# Tuning a nanobody against a cyanobacterial VOC domain protein

The target was a VOC domain-containing protein from Cyanophyceae, or possibly one domain of it: MLPNPQPRFSGGSNIALKIPRFRFAKTVAFYRDTLRLPYLGQRDTSHVFQFGAMRLWLDEVPHYSQADVWLELSTNDLEGAVAYLTAAQTPVRDELEPLGDFRGHWISDPSGVVHLLSQNEEAQTV

The starting binder was a nanobody of 113 residues: QVQLVESGGGLVQPGRSLRLSCAASGYTLSDDSNAWYRQAPGKQRELVASIDIDGITYYADSVKGRFTISRDNGKNTVYLQMNSLKPEDTAVYYCNVVFRDYWGQGTQVTVSS

Predicted starting complex, target first:
């Protein structure tokens, strides 16, 4: 029997906070002005900070009643990871948010925590 | 098909200057925040400087006053002017397009007496 190679997974470099609209401005000000974390700017309603070795994205979500945390997983084989996770009862959840031309998929862990599943990039080595 | 190509690195003595360039093709740099990161061997990659869409800049404390980030929209190039270089500035320097998360391959800067 020939085994399918198991895709490899690692923690990604991005964390997103999905923040209700009327708490959004105060939350941005907390990270930018109170904590004074390194601020990388704004695009549309997303604000990005350097957060240690990771990036922290603050995204406004108008219909949420409370904040939520979305994480990232990196994989060496995106298509294989989707097949592997589907077989393990973890189907893609791409209805959650459009990804456009970004190469990735949304999934939820068994506790409902959303993760971006993305293909590794080899921009940094060693 | 987006490419970021860093250049301008090299070996220099402490107190000297270097200017790094990051030329982009396939993407307009002024449509996003641009950043320079660096990574020394065995250390985590760290943010050095950034410039946002409106031209607002950020500098890490370790380089503030010595380094300057700038962007030339006509050449689609972002620069890092590095003055008063110190041995602790030795690292591979990477150009980054922040929101699209595009990275270059890096250019080595070595500051040694």
């Amino acid at each position: 029997m020939l085994p399918n190679p198991q895709p490899r997974f690692s923690g990604g470099s991005n964390i997103a906070l999905k923040i209700p609209r009327f708490r959004f401005a105060k939350t941005v000000a907390f990270y930018r002005d109170t904590l004074r974390l390194p601020y990388l700017g704004q695009r549309d309603t997303s604000h990005v900070f350097q957060f240690g070795a990771m990036r922290l994205w603050l995204d406004e979500v108008p219909h949420y009643s409370q904040a939520d945390v979305w994480l990232e997983l990196s994989t060496n084989d995106l298509e294989g990871a989707v097949a592997y996770l589907t077989a393990a009862q973890t189907p893609v959840r791409d209805e959650l948010e459009p990804l456009g031309d970004f190469r990735g998929h949304w999934i939820s862990d068994p506790s409902g925590v959303v993760h971006l599943l993305s293909q590794n990039e080899e921009a940094q080595t060693v | 098909q987006v490419q970021l190509v860093e250049s301008g690195g090299g070996l220099v003595q402490p107190g000297r200057s270097l200017r790094l360039s990051c030329a982009a093709s396939g993407y307009t740099l002024s449509d996003d925040s641009n950043a320079w990161y660096r990574q020394a061997p065995g250390k985590q990659r760290e943010l050095v400087a950034s410039i946002d869409i409106d031209g607002i800049t950020y500098y890490a404390d370790s380089v503030k006053g010595r380094f300057t980030i700038s962007r030339d929209n006509g050449k689609n190039t972002v620069y890092l002017q590095m003055n008063s270089l110190k041995p602790e500035d030795t690292a591979v320097y990477y150009c980054n397009v922040v929101f699209r998360d595009y990275w270059g391959q890096g250019t080595q800067v070595t500051v040694s007496s």

The site lay mostly on the target's beta strands. It combined the hydrophobic side chains of Leu40, Val48 and Trp57 with polar Gln50 and two positive charges, Arg43 and Arg55. A neighbouring target loop supplied Pro38 and Tyr39.

The nanobody met this surface with its three binding loops, CDR1 to CDR3, and part of its framework. Its residues are numbered sequentially along the chain, not by an antibody scheme. All structures and changes in binding described here were computed, and none was checked by experiment. Each mutant was made from, and compared with, the best design up to that point, called the parent sequence.

1. The first mutant combined V98L and F99L in CDR3 and was expected to be a weaker binder. The nanobody's Phe99 had lain against target Gly41, Gln42, Arg43, Ser46, Val48 and Trp57, whereas leucine reached only Arg43 and Trp57. Next door, binder Val98 had rested on target Leu40 and made a backbone hydrogen bond to Arg55; its replacement leaned on Val48, Arg55 and Trp57. The nanobody shifted, picking up contacts from target Pro38 to Leu40 but losing others, including the salt bridge from its Asp32 to target Arg43. The reshaped loop seemed to fit less well.

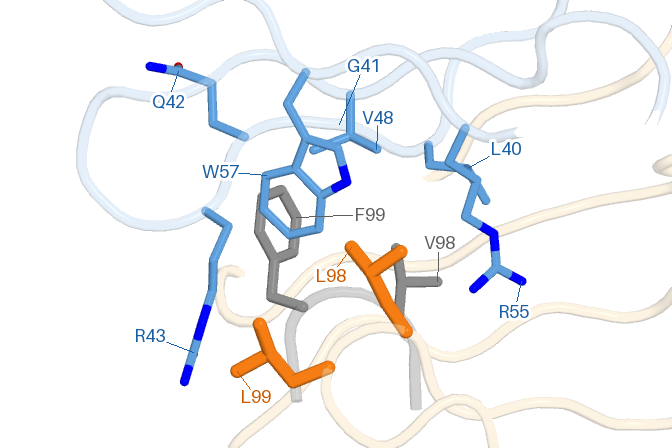
The V98L and F99L swaps near target Leu40, Arg43, Val48, Arg55 and Trp57, with old side chains in gray, new ones in orange and target residues in blue. These views use one predicted model apiece and draw its polar contacts as dashes; the text goes by what most predictions agree on, which may be fewer bonds.

2. Pairing N34V in CDR1 with Y58F in CDR2 was predicted to be advantageous. Binder position 34 had no lasting contact with the target before or after, and the ring at 58 sat against target Pro38 with or without its hydroxyl. Both swaps made the side chains less polar, but the contacts did not explain the gain, and neither swap could be credited alone. Both were carried forward in the new parent sequence.

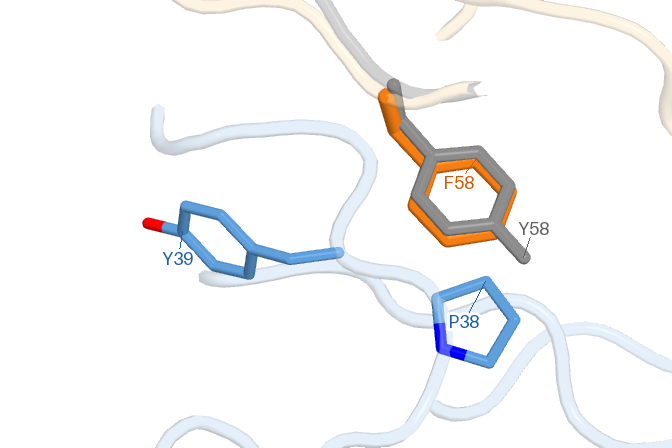
The Y58F swap beside target Pro38 and Tyr39.

3. With D31E in CDR1 and F99A in CDR3, the nanobody was expected to be a much weaker binder. It could not be placed reliably on the target. Binder Asp31 had only grazed target Arg43, and glutamate preserved its charge, while alanine removed the entire ring that had spanned the strands. That made F99A the likelier cause, although the two were not separated.

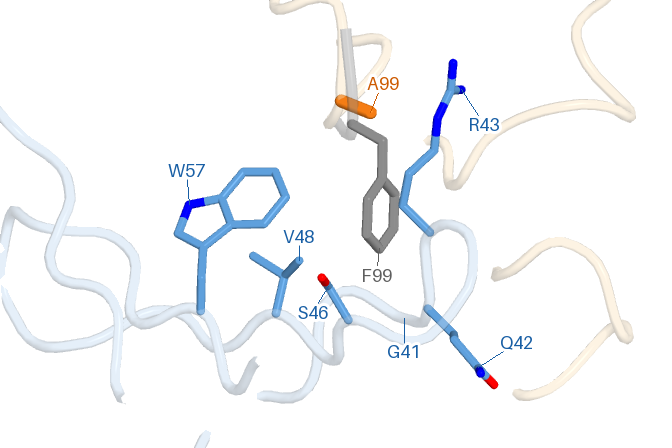
The F99A swap among target Gly41, Gln42, Arg43, Ser46, Val48 and Trp57.

4. The single CDR3 swap F99T was predicted to be severely damaging. Threonine still touched target Arg43 and Trp57 but gave up Gly41, Gln42, Ser46 and Val48. Binder Val98 now reached target Val48, and binder Arg100 settled against target Arg43, without making up the loss. A short, polar side chain probably could not cover the surface that a broad, flat ring had.

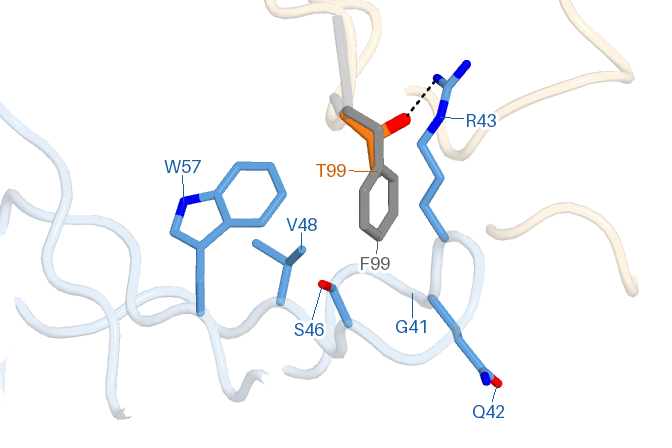
The F99T swap with target Gly41, Gln42, Arg43, Ser46, Val48 and Trp57.

5. In CDR2, I56L was predicted to be tolerated, with binding about unchanged. The binder's isoleucine had made no consistent contact, while leucine, which branches farther from the backbone, reached target Tyr39. An extra contact with this loop thus brought no evident benefit, and the parent sequence kept Ile56.

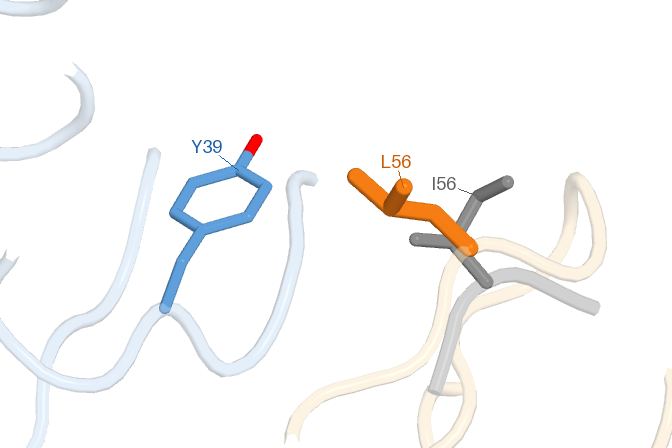
The I56L swap next to target Tyr39.

6. Made on its own, F99L in CDR3 was expected to give a far weaker binder. No dependable model of the complex emerged, so the leucine's contacts could not be read. Leucine is hydrophobic but lacks the flat face that phenylalanine can offer to target Arg43 and Trp57. The result suggested that this position needed the ring's size and shape as well as its greasiness.

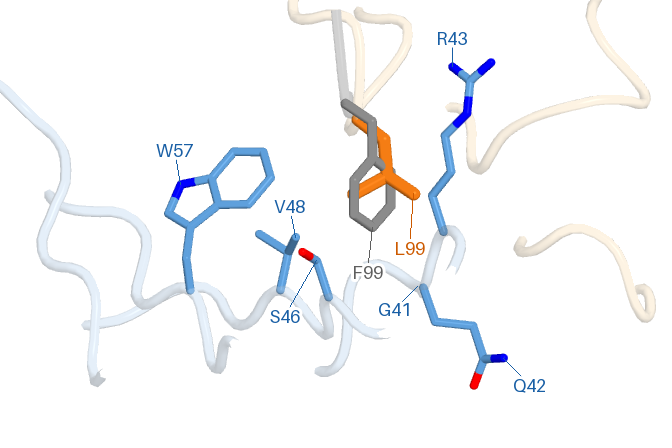
The F99L swap amid target Gly41, Gln42, Arg43, Ser46, Val48 and Trp57.

7. This mutant carried D32Y in CDR1 and F58L in CDR2, a combination predicted to be highly damaging. Binder Asp32 had formed a salt bridge with target Arg43; tyrosine lay against the arginine but offered no opposite charge. Binder Leu58 maintained the contact with target Pro38. The lost charge pair was the more plausible explanation, though neither swap was tested alone.

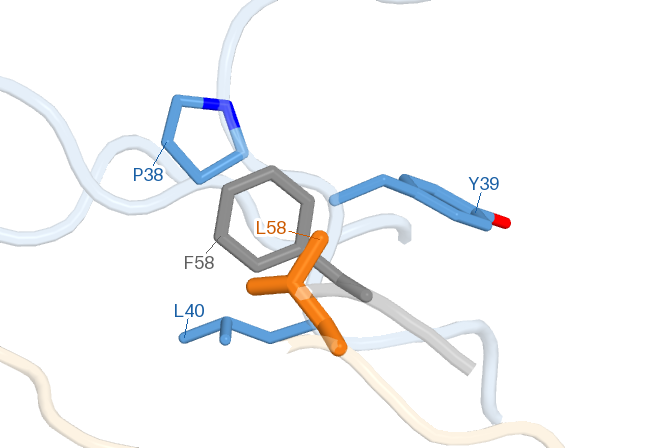
The F58L swap alongside target Pro38, Tyr39 and Leu40.

8. The CDR1 swap S33R was expected to make a much weaker binder. The nanobody's Ser33 had hydrogen-bonded to the backbone of target Leu40, and the mutant had no trustworthy bound arrangement. A serine that reaches the opposing backbone sits close to it, so arginine may simply have lacked room. It also brought positive charge toward a site that already held arginines.

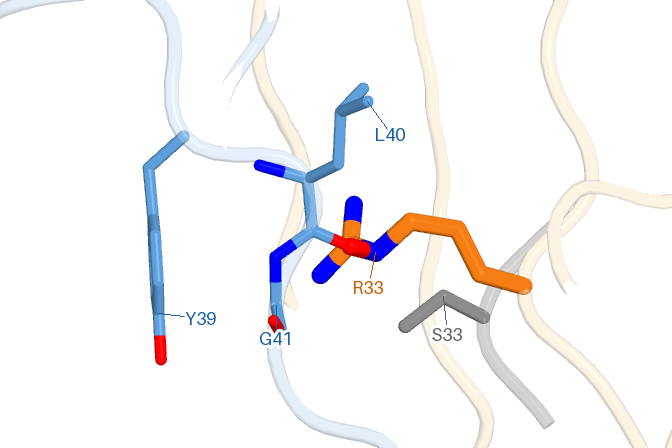
The S33R swap by target Tyr39, Leu40 and Gly41.

9. Together, F58E in CDR2 and F99L in CDR3 were predicted to be very damaging. Binder Glu58 stayed against target Pro38 and added a hydrogen bond to the backbone of Tyr39. Binder Leu99 retained target Gln42, Arg43, Val48 and Trp57 but lost Gly41 and Ser46. Since F99L alone had already caused a large predicted loss, this mutant said little about glutamate at 58, except that it was no rescue.

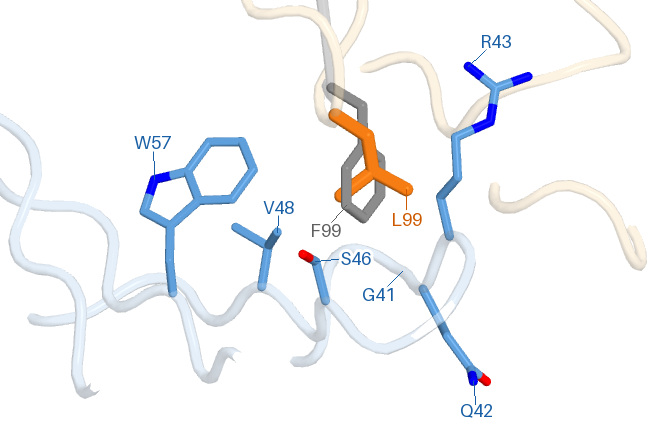
The F99L swap shown with target Gly41, Gln42, Arg43, Ser46, Val48 and Trp57.

10. Two CDR1 swaps, Y27E and S33R, produced what was expected to be a far weaker binder. In the parent sequence, Tyr27 only brushed target Arg43, while Ser33 held the backbone of target Leu40. A glutamate might in principle have attracted Arg43, but the mutant's position was too uncertain to tell. S33R had been enough for a similar result by itself and probably accounted for this one.

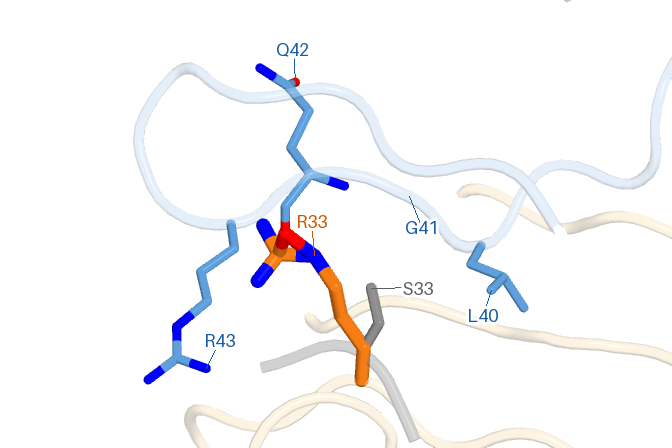
The S33R swap near target Leu40, Gly41, Gln42 and Arg43.

11. The prediction for S50E in CDR2 with V98I in CDR3 was strongly damaging. Binder Ser50 had skimmed target Tyr39 and Leu40, and binder Val98 had fitted against Leu40 while its backbone bonded to target Arg55. Glutamate may have put a charge in an unwelcoming spot beside that leucine, or isoleucine may have crowded CDR3. With no reliable placement for the mutant, both remained possible.

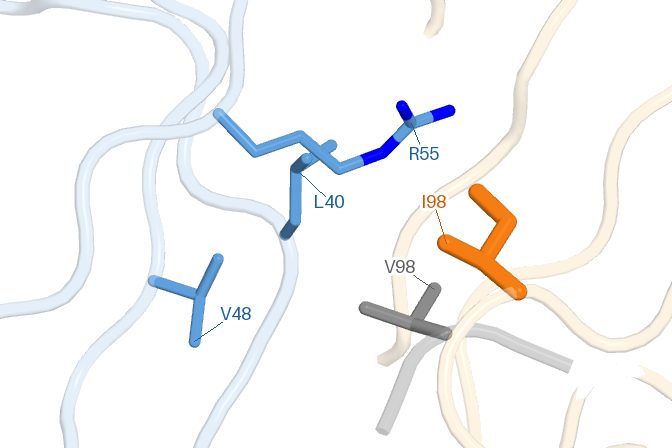
The V98I swap with target Leu40, Val48 and Arg55.

12. By itself, F58T in CDR2 was predicted to be neutral. Threonine preserved the contact with target Pro38 and gained a hydrogen bond to the backbone of Tyr39, which may have offset the loss of the ring. Unlike position 99, binder position 58 did not appear to require an aromatic side chain. With no clear gain, the parent sequence retained Phe58.

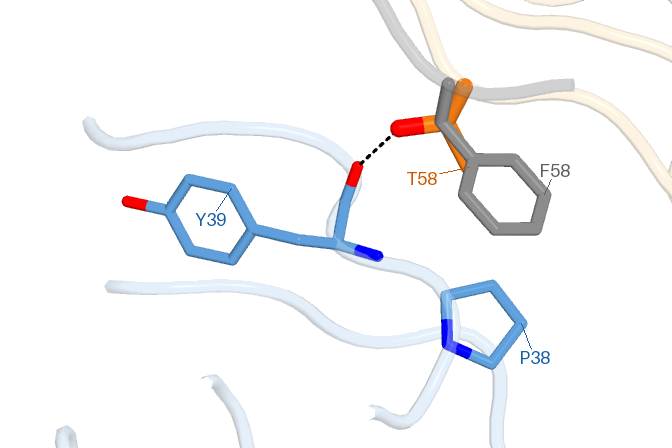
The F58T swap next to target Pro38 and Tyr39.

13. The S33G mutant, altered in CDR1, was expected to be a weaker binder. Glycine lost the hydrogen bond to the backbone of target Leu40 and made no stable contact in its place; it may also have loosened the loop. The penalty was smaller than with arginine, consistent with a position where the hydroxyl helped and a bulky, charged group did further harm.

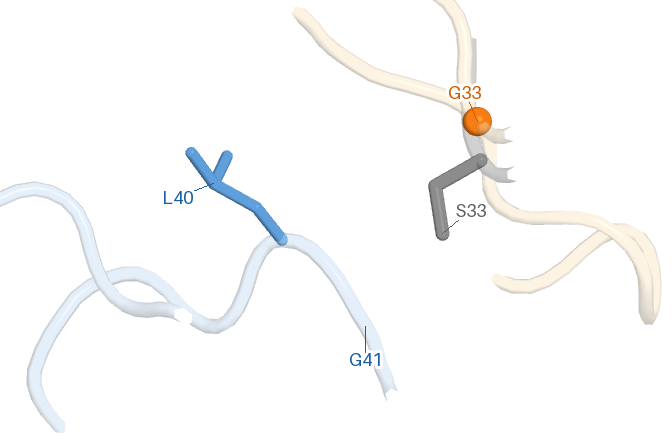
The S33G swap beside target Leu40 and Gly41.

14. Combining S50F in CDR2 with N96S in CDR3 was predicted to be severely damaging. The mutant could not be positioned with confidence. A phenyl ring may have been too large where binder Ser50 had lightly met target Tyr39 and Leu40, and serine may have been too short to keep the hydrogen bond from binder Asn96 to target Arg55. Either swap, or both, could have been responsible.

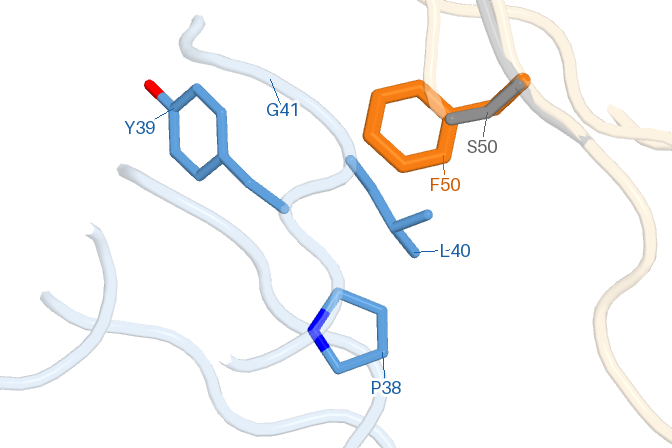
The S50F swap, overlaid on the parent sequence's pose, with target Pro38, Tyr39, Leu40 and Gly41.

15. With R100D in CDR3, the nanobody was expected to be a stronger binder. Its Arg100 had made only glancing contact with the target's Arg43 and Asp101, leaving two positive side chains close together. Aspartate formed a salt bridge with Arg43 instead. Binder Ile53 also came to rest on that arginine, and binder Val98 reached target Val48. Turning a likely repulsion into an attraction was the simplest explanation, and this mutant became the parent sequence.

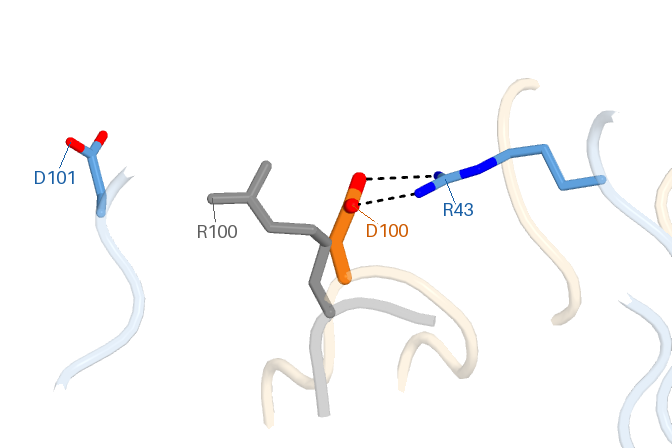
The R100D swap with the target's Arg43 and Asp101.

16. Tried in this new background, the CDR3 swap F99T was predicted to be highly damaging. Threonine again held only target Arg43 and Trp57 out of the patch the ring had covered, and binder Ile53 lost its contact with Arg43. The improved charge match next door evidently could not stand in for the phenylalanine.

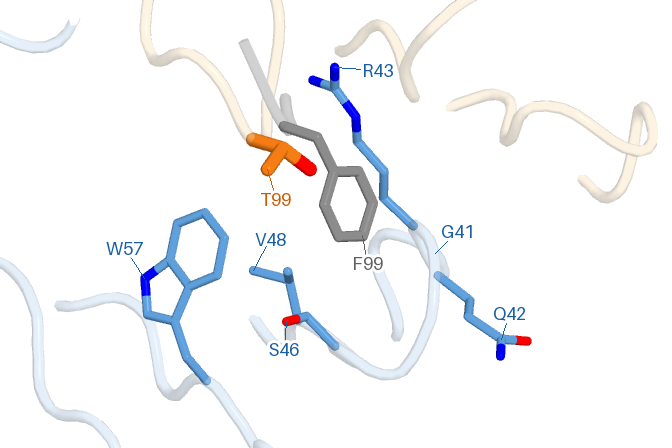
The F99T swap near target Gly41, Gln42, Arg43, Ser46, Val48 and Trp57.

17. A mutant with D32A in CDR1 and N96D in CDR3 was expected to be a much weaker binder. Alanine removed the carboxylate that had paired with target Arg43, while aspartate replaced the neutral amide that had hydrogen-bonded to target Arg55. No credible bound structure was available to show whether a new salt bridge formed. The result fitted a role for binder Asp32 without isolating it.

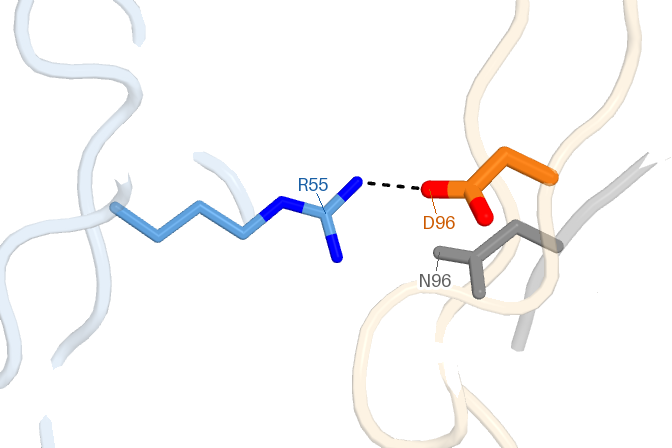
The N96D swap beside target Arg55.

18. The pair of Y27V in CDR1 and N96D in CDR3 was predicted to be very damaging. Binder position 27 lost its faint contact with target Arg43, and at 96 the hydrogen bond to target Arg55 became a salt bridge. Binder Leu47 gained target Pro38, but binder Ile53, Val98 and Phe99 lost target Arg43, Val48 and Ser46, respectively. Disturbed packing may have outweighed the new charge pair, although the blame could not be assigned to one swap.

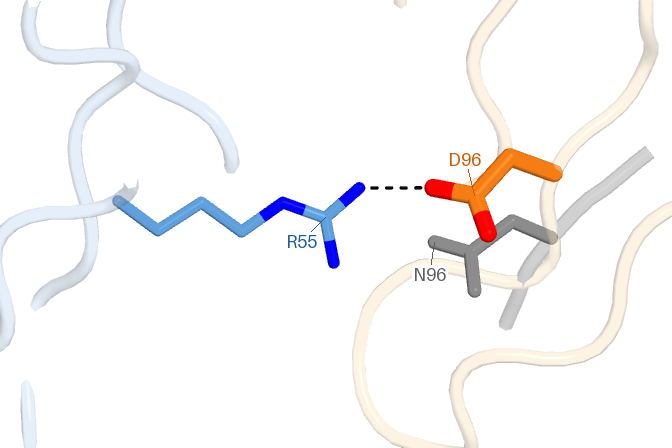
The N96D swap shown with target Arg55.

The best design was mutant 15, which carried N34V, Y58F and R100D: QVQLVESGGGLVQPGRSLRLSCAASGYTLSDDSVAWYRQAPGKQRELVASIDIDGITFYADSVKGRFTISRDNGKNTVYLQMNSLKPEDTAVYYCNVVFDDYWGQGTQVTVSS

It was expected to be a far stronger binder than the starting nanobody, and its interface was modelled with moderate confidence.

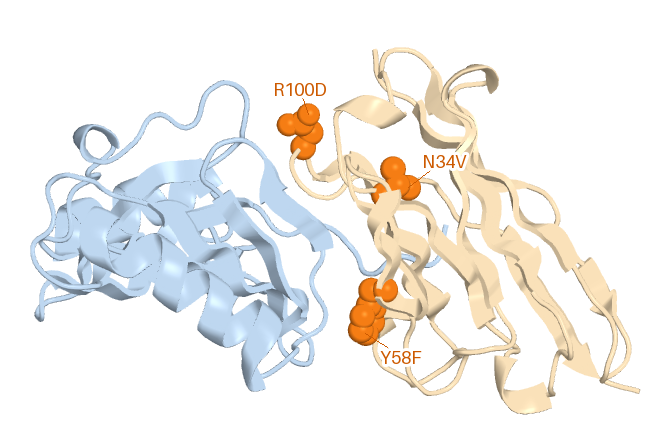
The whole final complex, with the target in pale blue, the binder in pale orange and side chains that differ from the start as orange spheres.

Above all, the predictions favored phenylalanine at binder position 99, spread across the target's strands from Gly41 and Arg43 to Val48 and Trp57. They also favored negative charge around target Arg43, supplied by binder Asp100 and Asp32, with the cleaner evidence for Asp100. Binder position 33 suited a small hydrogen-bonding side chain, serine, facing the backbone of target Leu40.

The best design also kept a compact Val98 against target Leu40 and Val48, and a neutral Asn96 bonded to target Arg55, though these positions were changed only in double mutants. Its framework Tyr37 bonded to target Gln50 and Arg55, and its Leu47 rested on target Leu40 and Gln50; neither was varied. There was more freedom facing the target's Pro38 and Tyr39, where binder Leu56 and Thr58 were each tolerated.

The predictions argued against shrinking binder Phe99, replacing Ser33 with arginine or glycine, and keeping arginine at 100. More tentatively, they disfavored removing the charge at 32, enlarging 50 or 98, and placing aspartate at 96. An added acid was favored where the surrounding packing survived, and a new salt bridge alone did not guarantee stronger predicted binding.